# Antibody Fv variants against a LAGLIDADG homing endonuclease domain protein

The target was a homing endonuclease LAGLIDADG domain-containing protein from Alphaproteobacteria, possibly just one domain of it.

Target sequence: MSISLKGPHALSFDALQRVLPKGRTGIFALGYVDSDGRFRVQSVGRDDYDVRARLSELIGSSTMFKFAVMPGSREAFEEECALFHQLRPPSTIIHPVRPRGTNWQCPHCLQLSL

Starting Fv, with the heavy chain (HC) and light chain (LC) each numbered sequentially: VH: EVQLVESGGGLIQPGGSLRLSCAASGLTLSDKAISWVRQAPGKGLEWVSVIFLKNITDYADSVKGRFTISRDNSKNTLYLQMNSLRAEDTAVYYCARLYGYFDSWGQGTLVTVSS VL: DIQMTQSPSSLSASVGDRVTITCQASQDLLGDVNWYQQKPGKAPKLLIYDTDTLYTGVPSRFSGSGSGTDFTFTISSLQPEDIATYYCQQLGDNSITFGQGTRLEIK

Here is the predicted structure of the unmutated complex.
């Protein structure tokens, strides 16, 4: 089980600045709240440097987001992979890409890491 | 190195139209939020428009309905279509990446709206 | 829209002086303020983002602080190359706004 994501929150400048610390590595899920009040994931992602800044570039792509701050890029990559495999988000069809210069492997891909 | 280069500025009469371009190198515009920011001669900076990753756009109230931001990902180029130009639109127009802050700026292109 | 008011609008200081510029928001900001330097005839350049974080390559004599409505930008020891106009900037759901600018000159 991947870590719990915080949220959902409106994907907006004000909400991002209120709930996310600056300059942190993190992972996120974008989506919407359905008529039953459940958060429906449309896509997942990460940012290795500033997840708040990255999410601000995605304003308008979804109404809501969830997030988790990560201790570093390896943890963020591995958790992004976990979210990708567990949630199978309909708008994220490309497997997460490891940071340049690393040999990190998705912990959930045996054959799909090709 | 990231470079943003604006072009298309010039002298135009009120009511006229002009299209500005911002050519990018060292970054991929389709993966970025990019803004236009302007500066009237001797005045401060004023945000004009932004385009986000999924081509979602927003505009300052002063330009809504007259200006349209767009981009051509195959040319890695941002555009600002300016219609119904007014004297108060006279400014240097910059394109700038918005990443929670404006971290990369072009050198600007001057638009002068004068009879 | 949130208005950002800088003080002073201009100042003169000597090399080596501590220079302080303030930026006041018309309402409490939930977020941070960014600071830019603009030299005559040039594009703005980011110095401080998210209130107090130095952008890559910016000299350590520049610093920022603040929260809510009151934000401060400081040059600890003014250098000749610091002659410029300085702008604060906020972003929020209703607006992206810059302060009016503070023109800094050397005595």
């Amino acid at each position: 089980m991947s870590i719990s994501l915080k949220g959902p929150h409106a994907l907006s400048f004000d909400a991002l600045q209120r709930v996310l610390p600056k300059g942190r590595t993190g992972i996120f899920a974008l989506g919407y709240v359905d008529s039953d009040g459940r958060f429906r994931v449309q896509s997942v992602g990460r940012d290795d440097y500033d997840v708040r800044a990255r999410l601000s570039e995605l304003i308008g792509s979804s109404t809501m987001f969830k997030f988790a701050v990560m201790p570093g890029s390896r943890e963020a990559f591995e958790e992004e992979c976990a979210l990708f495999h567990q949630l199978r988000p309909p708008s994220t069809i490309i497997h997460p890409v490891r940071p340049r210069g690393t040999n990190w492997q998705c912990p959930h891909c045996l054959q799909l890491s090709l | 190195e990231v470079q943003l280069v604006e072009s298309g500025g010039g002298l135009i009469q009120p009511g006229g139209s002009l299209r500005l371009s911002c050519a990018a190198s060292g970054l991929t515009l389709s993966d970025k939020a990019i803004s236009w920011v302007r500066q009237a001669p001797g005045k401060g900076l004023e945000w004009v428009s932004v385009i986000f990753l999924k081509n979602i756009t927003d505009y300052a109230d002063s330009v809504k309905g007259r200006f349209t931001i767009s981009r051509d990902n195959s040319k890695n180029t941002l555009y600002l279509q300016m219609n119904s130009l007014r004297a108060e639109d006279t400014a240097v127009y910059y394109c700038a990446r918005l990443y929670g802050y404006f971290d990369s700026w072009g050198q600007g292109t001057l638009v002068t709206v004068s009879s | 829209d949130i208005q950002m008011t800088q003080s002073p609008s201009s100042l003169s200081a000597s090399v080596g002086d501590r220079v302080t510029i303030t930026c006041q928001a018309s309402q409490d900001l939930l977020g941070d303020v960014n600071w830019y330097q603009q030299k005559p005839g040039k594009a703005p350049k980011l110095l401080i983002y998210d209130t107090d974080t130095l952008y890559t390559g910016v000299p350590s004599r520049f610093s920022g602080s603040g929260s809510g409505t009151d934000f401060t930008f400081t040059i600890s020891s003014l250098q000749p190359e610091d002659i410029a106009t300085y702008y604060c900037q906020q972003l929020g759901d209703n607006s992206i706004t810059f302060g009016q600018g503070t023109r800094l000159e050397i005595k």

All structures and outcomes here were predicted by computer, and none was checked in the lab.

## 1. HC Phe52 and Tyr99

The predicted verdict on HC phenylalanine 52 to lysine plus HC tyrosine 99 to glutamine was greatly reduced binding. HC Phe52 had packed against the target's Phe13, Glu57 and Ile59. HC Tyr99 had hydrogen-bonded to target Asp47 while lying against Asp50, Ala53, Arg54 and Glu57. The variant could not be placed reliably, perhaps because flexible polar side chains had replaced both rings. The starting design remained the current lead.

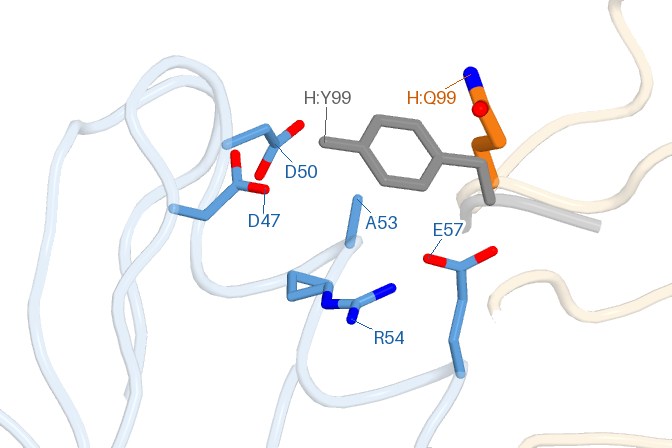
HC tyrosine 99 to glutamine overlaid on the earlier pose near target Asp47, Arg54 and Glu57, with the old side chain gray, the new one orange and target residues blue. Only one of the repeated predictions is pictured each time, with dashes for its possible hydrogen bonds; only those that persist from model to model count as bonds in the text.

## 2. HC Tyr99, LC Gly31 and Gly92

With HC tyrosine 99 to aspartate, LC glycine 31 to tyrosine and LC glycine 92 to lysine in place, predicted binding was far weaker than for the current lead. No dependable pose emerged. Aspartate would have put a negative charge among the target's Asp47, Asp50 and Glu57. Both glycines had only grazed the target near Gln17, so added bulk there may also have hurt.

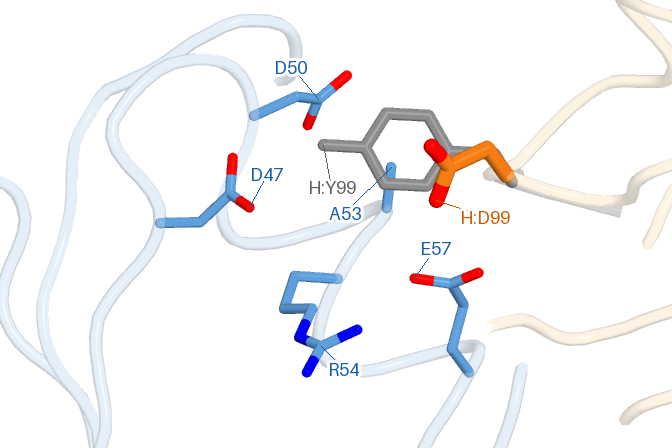
HC tyrosine 99 to aspartate, overlaid on the earlier pose beside target Asp47, Asp50 and Glu57.

## 3. HC Tyr99 and LC Ile96

As a result of HC tyrosine 99 to asparagine and LC isoleucine 96 to phenylalanine, computed affinity fell sharply. Asparagine was neutral, but probably too short to cover the helix as tyrosine had. LC Ile96 had only brushed target Phe13, and with the binding geometry uncertain, there was no telling whether a ring fitted there.

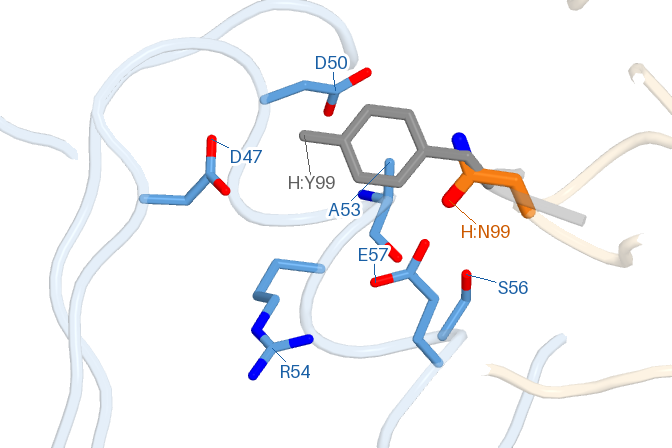
HC tyrosine 99 to asparagine, with target Asp47, Ala53, Arg54 and Glu57.

## 4. HC Arg97 and Tyr99, LC Asp93

Introducing HC arginine 97 to alanine, HC tyrosine 99 to phenylalanine and LC aspartate 93 to glutamate gave a steep decline in predicted binding, and no trustworthy pose. Alanine could not keep the arginine's salt bridge to target Glu57, and phenylalanine lacked the hydroxyl for bonding to target Asp47. Glutamate lengthened a side chain that had hydrogen-bonded to target Ser12 and the backbone of Phe13 and Asp14. Any of these could have mattered.

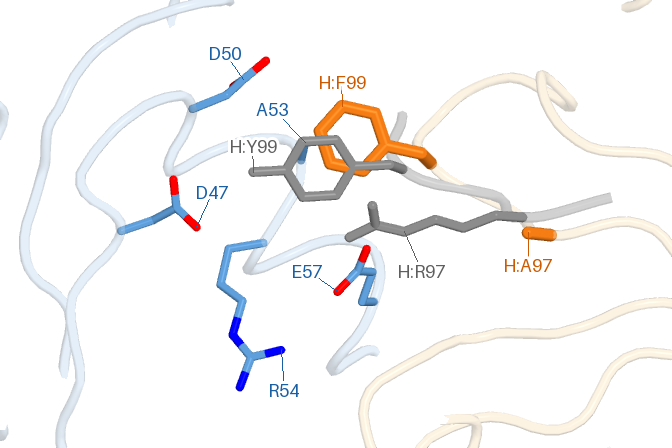
HC tyrosine 99 to phenylalanine and arginine 97 to alanine, near target Asp47, Arg54 and Glu57.

## 5. HC Ala33 and Leu98

For HC alanine 33 to asparagine with HC leucine 98 to glutamate, the modelled verdict was much poorer binding. HC Ala33 had sat against target Glu57 and bonded to it through its backbone, while HC Leu98 had lightly touched target Phe13 and Glu57. The variant found no convincing placement. Crowding by asparagine and repulsion between the glutamates were both plausible causes.

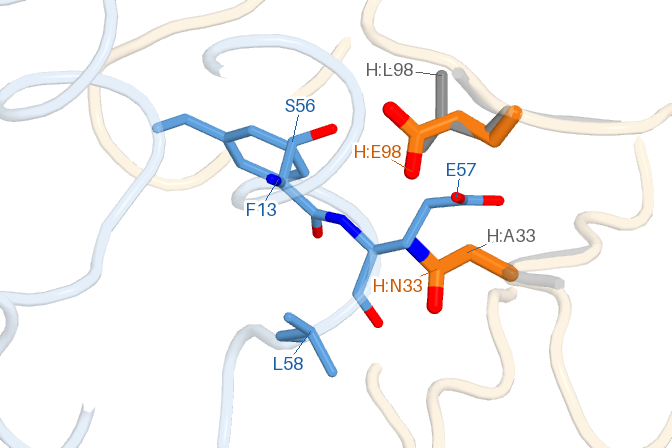
HC alanine 33 to asparagine and leucine 98 to glutamate, laid onto the earlier pose by target Phe13 and Glu57.

## 6. HC Phe52 and Arg97, LC Thr53

With HC phenylalanine 52 to methionine, HC arginine 97 to valine and LC threonine 53 to serine in place, binding was predicted to be much weaker than for the current lead. The complex was too uncertain to read. Methionine kept the hydrophobicity but lacked the flat ring, and valine removed the charge paired with target Glu57. Serine retained a hydroxyl like the one that had bonded to target Lys22, making it the least obvious suspect.

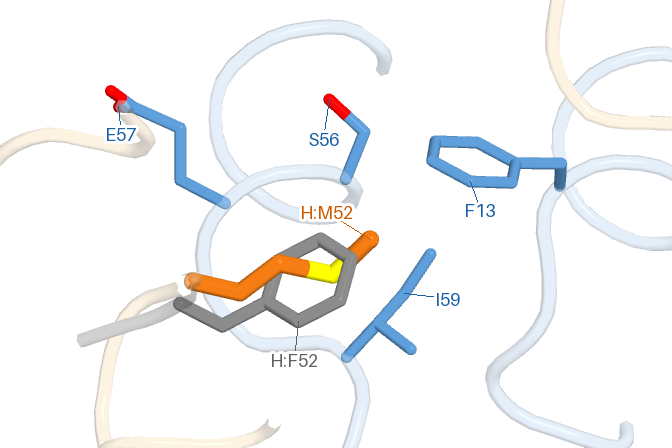
HC phenylalanine 52 to methionine, superimposed on the earlier pose with target Phe13, Glu57 and Ile59.

## 7. HC Phe52 and LC Asp93

As a result of HC phenylalanine 52 to valine and LC aspartate 93 to tyrosine, predicted affinity dropped heavily. Valine probably lacked the reach to span target Phe13 and Ile59, while tyrosine put a large ring where a small carboxylate had bonded at the start of a target helix. No reliable pose was available to check either idea.

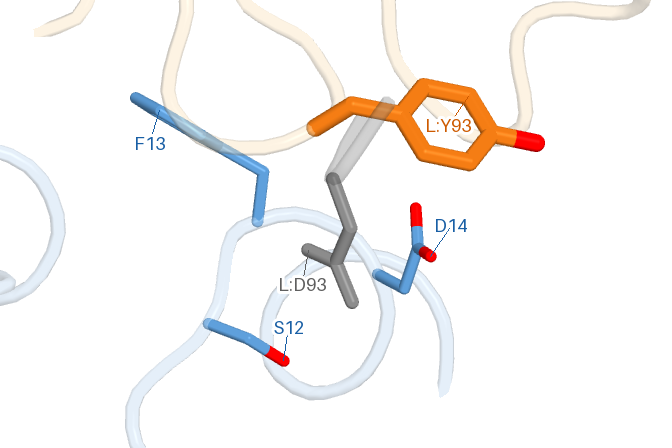
LC aspartate 93 to tyrosine, next to target Ser12, Phe13 and Asp14.

## 8. LC Asp50 and Gly92

Introducing LC aspartate 50 to glutamine and LC glycine 92 to serine improved predicted binding. LC Asp50 had formed a salt bridge with target Arg52, but it also sat close to the target's own Asp50. Glutamine gave up the bridge and turned that like-charge encounter into a hydrogen bond, while keeping the packing and backbone bond to target Lys22. LC Ser92 only skimmed target Phe13 and Asp14, so relief of repulsion seemed the likelier explanation. This variant became the current lead.

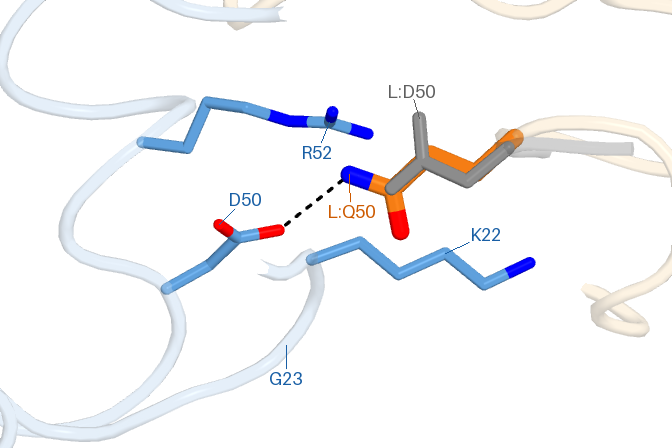
LC aspartate 50 to glutamine, among target Lys22, Asp50 and Arg52.

## 9. LC Leu30, Gln50 and Ser92

The computed verdict on LC leucine 30 to lysine, LC glutamine 50 to tryptophan and LC serine 92 to histidine was improved binding. LC Trp50 kept the hydrogen bonds to target Lys22 and Asp50, and its packing extended beyond Lys22 to Gln17, Arg52 and Ala53. An indole can lie along lysine and arginine side chains while still donating a hydrogen bond, which may have suited this patch.

LC His92 packed against target Asp14 and hydrogen-bonded to it. LC Lys30 lost the leucine's contact with that residue and only brushed target Gln17. Elsewhere, LC Ile96 settled against target Phe13, and HC Leu53 regained a backbone bond to target Glu57 that the starting design had made. No single substitution could take the credit, and all three were carried forward as the current lead.

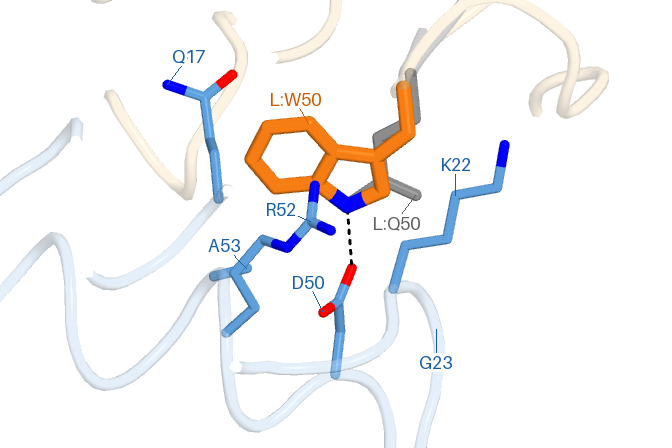
LC glutamine 50 to tryptophan, with target Gln17, Lys22, Asp50, Arg52 and Ala53.

## 10. HC Phe52 and LC Leu91

With HC phenylalanine 52 to asparagine and LC leucine 91 to asparagine in place, modelled binding was far weaker than for the current lead. HC Asn52 hydrogen-bonded to the backbone of target Glu57 and Ile59 but lost the ring's packing. LC Asn91 still touched target Phe13, without the backbone bond to Gln17. The HC Leu53 backbone bond and LC Ile96 packing went too. The new polar contacts apparently could not make up for these losses.

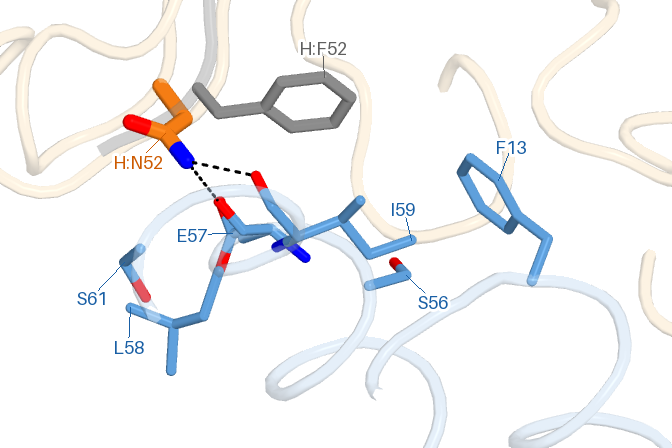
HC phenylalanine 52 to asparagine, beside target Phe13, Glu57 and Ile59.

## 11. HC Phe52, Leu53 and Leu98

As a result of HC phenylalanine 52 to tryptophan, HC leucine 53 to glutamate and HC leucine 98 to tyrosine, expected affinity decreased greatly, and no credible pose remained. HC Leu53 had packed against target Glu57 and Leu58, an unpromising place for another acid. The larger rings may also have crowded target Phe13.

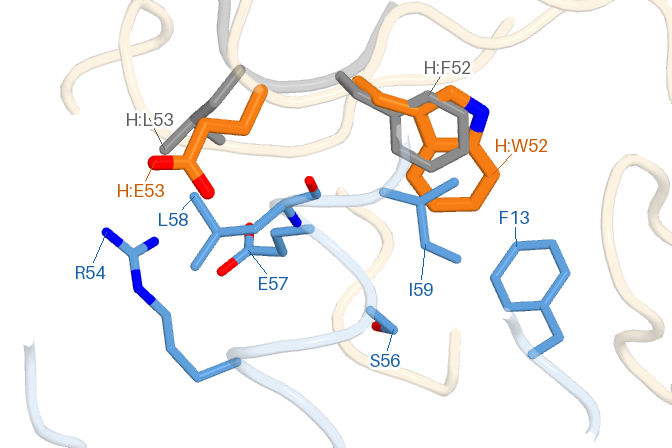
HC leucine 53 to glutamate and phenylalanine 52 to tryptophan, overlaid on the earlier pose near target Phe13, Glu57 and Leu58.

## 12. LC Leu91 and Asn94

Introducing LC leucine 91 to phenylalanine and LC asparagine 94 to tyrosine brought a large decline in predicted binding. LC Phe91 still packed on target Phe13 but lost the backbone bond to Gln17. LC Tyr94 reached target Ser12 and Ile59, where asparagine had made no stable contact, and HC Leu98 and LC Asp93 gained contacts with target Phe13. However, HC Asp31 and Ala33 lost their backbone bonds to target Arg54 and Glu57, and LC His92 lost its bond to target Asp14. The extra bulk may have nudged the Fv out of register.

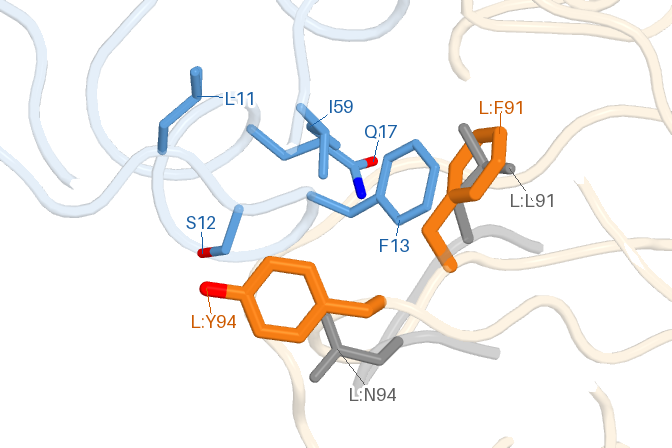
LC leucine 91 to phenylalanine and asparagine 94 to tyrosine, with target Ser12, Phe13, Gln17 and Ile59.

## 13. HC Tyr99 and Tyr101, LC Trp50

The predicted verdict on HC tyrosine 99 to arginine, HC tyrosine 101 to tryptophan and LC tryptophan 50 to aspartate was severely reduced binding. HC Arg99 traded tyrosine's broad packing and bond to target Asp47 for a salt bridge to Glu57. HC Trp101 pressed on target Ala53, which tyrosine had only grazed. LC Asp50 restored both the bridge to target Arg52 and the like-charge encounter with target Asp50.

The HC seemed to slip, with Leu53 and Lys54 gaining contacts around target Ser61 while HC Asp31 and Ala33 lost their backbone bonds to the helix.

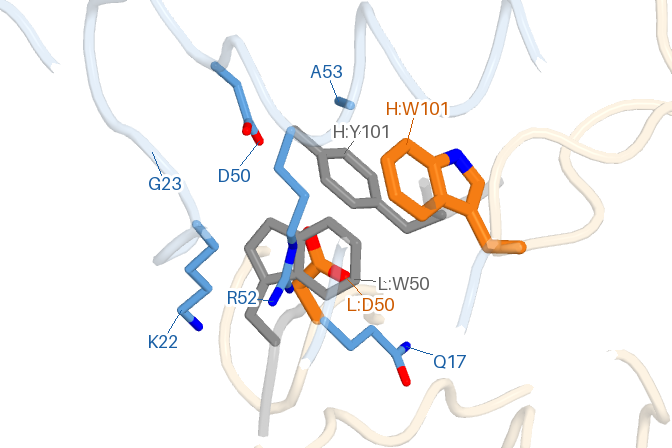
LC tryptophan 50 to aspartate and HC tyrosine 101 to tryptophan, near target Lys22, Asp50, Arg52 and Ala53.

## 14. LC His92 and Asn94

With LC histidine 92 to glutamine and LC asparagine 94 to serine in place, predicted binding was about the same as for the current lead, which was retained. LC Gln92 lost the hydrogen bond and close packing with target Asp14, and LC Ser94, like asparagine, made no lasting contact. The HC Leu53 backbone bond also disappeared. These contacts therefore looked dispensable, which indirectly pointed to LC Trp50 as a contributor in variant 9.

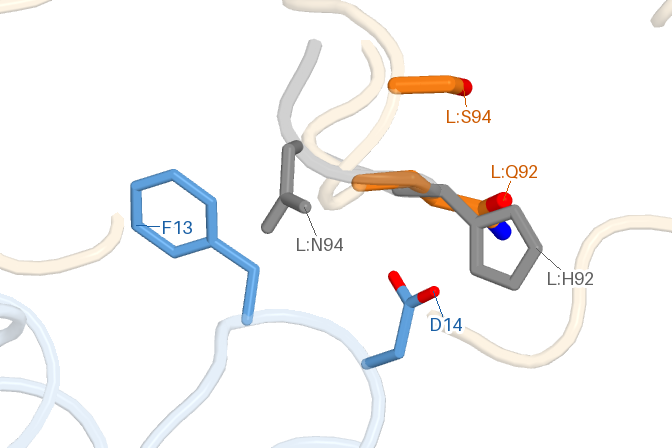
LC histidine 92 to glutamine and asparagine 94 to serine, with target Phe13 and Asp14.

## 15. HC Tyr99, LC Trp50 and His92

As a result of HC tyrosine 99 to arginine, LC tryptophan 50 to aspartate and LC histidine 92 to aspartate, computed affinity fell a long way. HC Arg99 bridged to target Glu57 and packed on Ala53, but missed Asp47. LC Asp50 again sat near target Asp50, and LC Asp92 gave up the histidine's bond to target Asp14. The HC slipped toward target Ser61 much as in variant 13, implicating one or both of the shared substitutions.

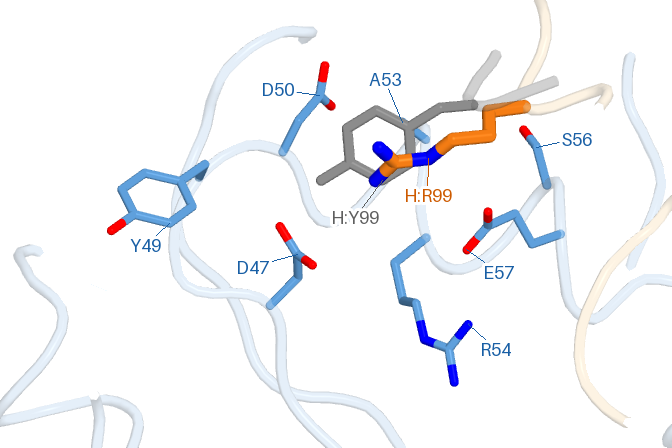
HC tyrosine 99 to arginine, among target Asp47, Ala53, Arg54 and Glu57.

## 16. LC Leu91 and Asp93

Introducing LC leucine 91 to threonine and LC aspartate 93 to tyrosine led to a major decline in predicted binding, with no well-defined pose. Threonine offered target Phe13 less hydrophobic surface than leucine had. In the current lead, LC Asp93 made a backbone bond to target Asp14 despite their like charges. Removing that charge did not rescue the pair, possibly because tyrosine was too bulky.

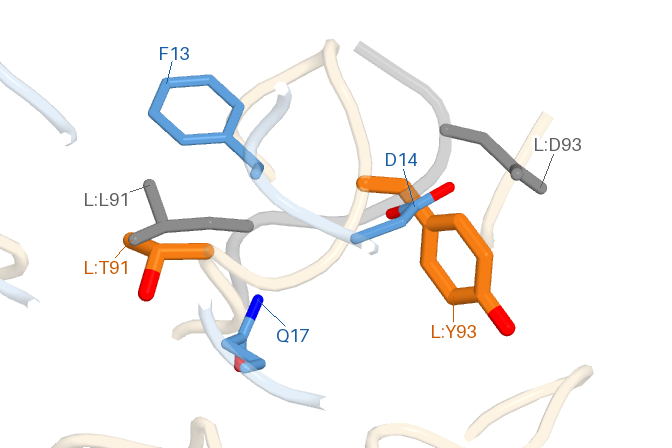
LC aspartate 93 to tyrosine and leucine 91 to threonine, laid onto the earlier pose by target Phe13, Asp14 and Gln17.

## What this target wants from a binder

The best design was variant 9, which differed from the start by LC leucine 30 to lysine, aspartate 50 to tryptophan and glycine 92 to histidine. It was predicted to bind far better than the starting Fv, with moderate confidence in the modelled interface.

Final sequence: VH: EVQLVESGGGLIQPGGSLRLSCAASGLTLSDKAISWVRQAPGKGLEWVSVIFLKNITDYADSVKGRFTISRDNSKNTLYLQMNSLRAEDTAVYYCARLYGYFDSWGQGTLVTVSS VL: DIQMTQSPSSLSASVGDRVTITCQASQDLKGDVNWYQQKPGKAPKLLIYWTDTLYTGVPSRFSGSGSGTDFTFTISSLQPEDIATYYCQQLHDNSITFGQGTRLEIK

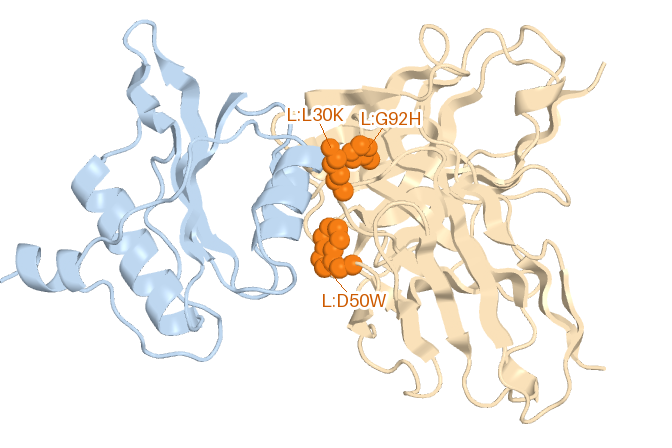
The final complex, with the target pale blue, the Fv pale orange and side chains that differ from the start as orange spheres.

Substitutions always came in groups, so preferences at single positions remained inferences. Along the target helix carrying Arg54 and Glu57, the predictions favored HC Tyr99 for its ring and hydroxyl, HC Arg97 and Asp31 for complementary charges, and a small side chain at HC 33. Around target Phe13, Leu58 and Ile59, they favored the existing hydrophobic set of HC Phe52, HC Leu53, LC Leu91 and LC Ile96.

At LC 50, the predictions favored a neutral hydrogen-bond donor facing target Asp50, with tryptophan adding broad packing. The nearby target Arg52 and Lys22 still had acidic partners in LC Asp32 and Asp52. LC 92 tolerated histidine or glutamine, while LC 93 did best as aspartate.

The predictions argued against placing acids beside target Asp50 or Glu57, adding bulk around target Phe13, and trading well-packed rings for isolated hydrogen bonds or salt bridges.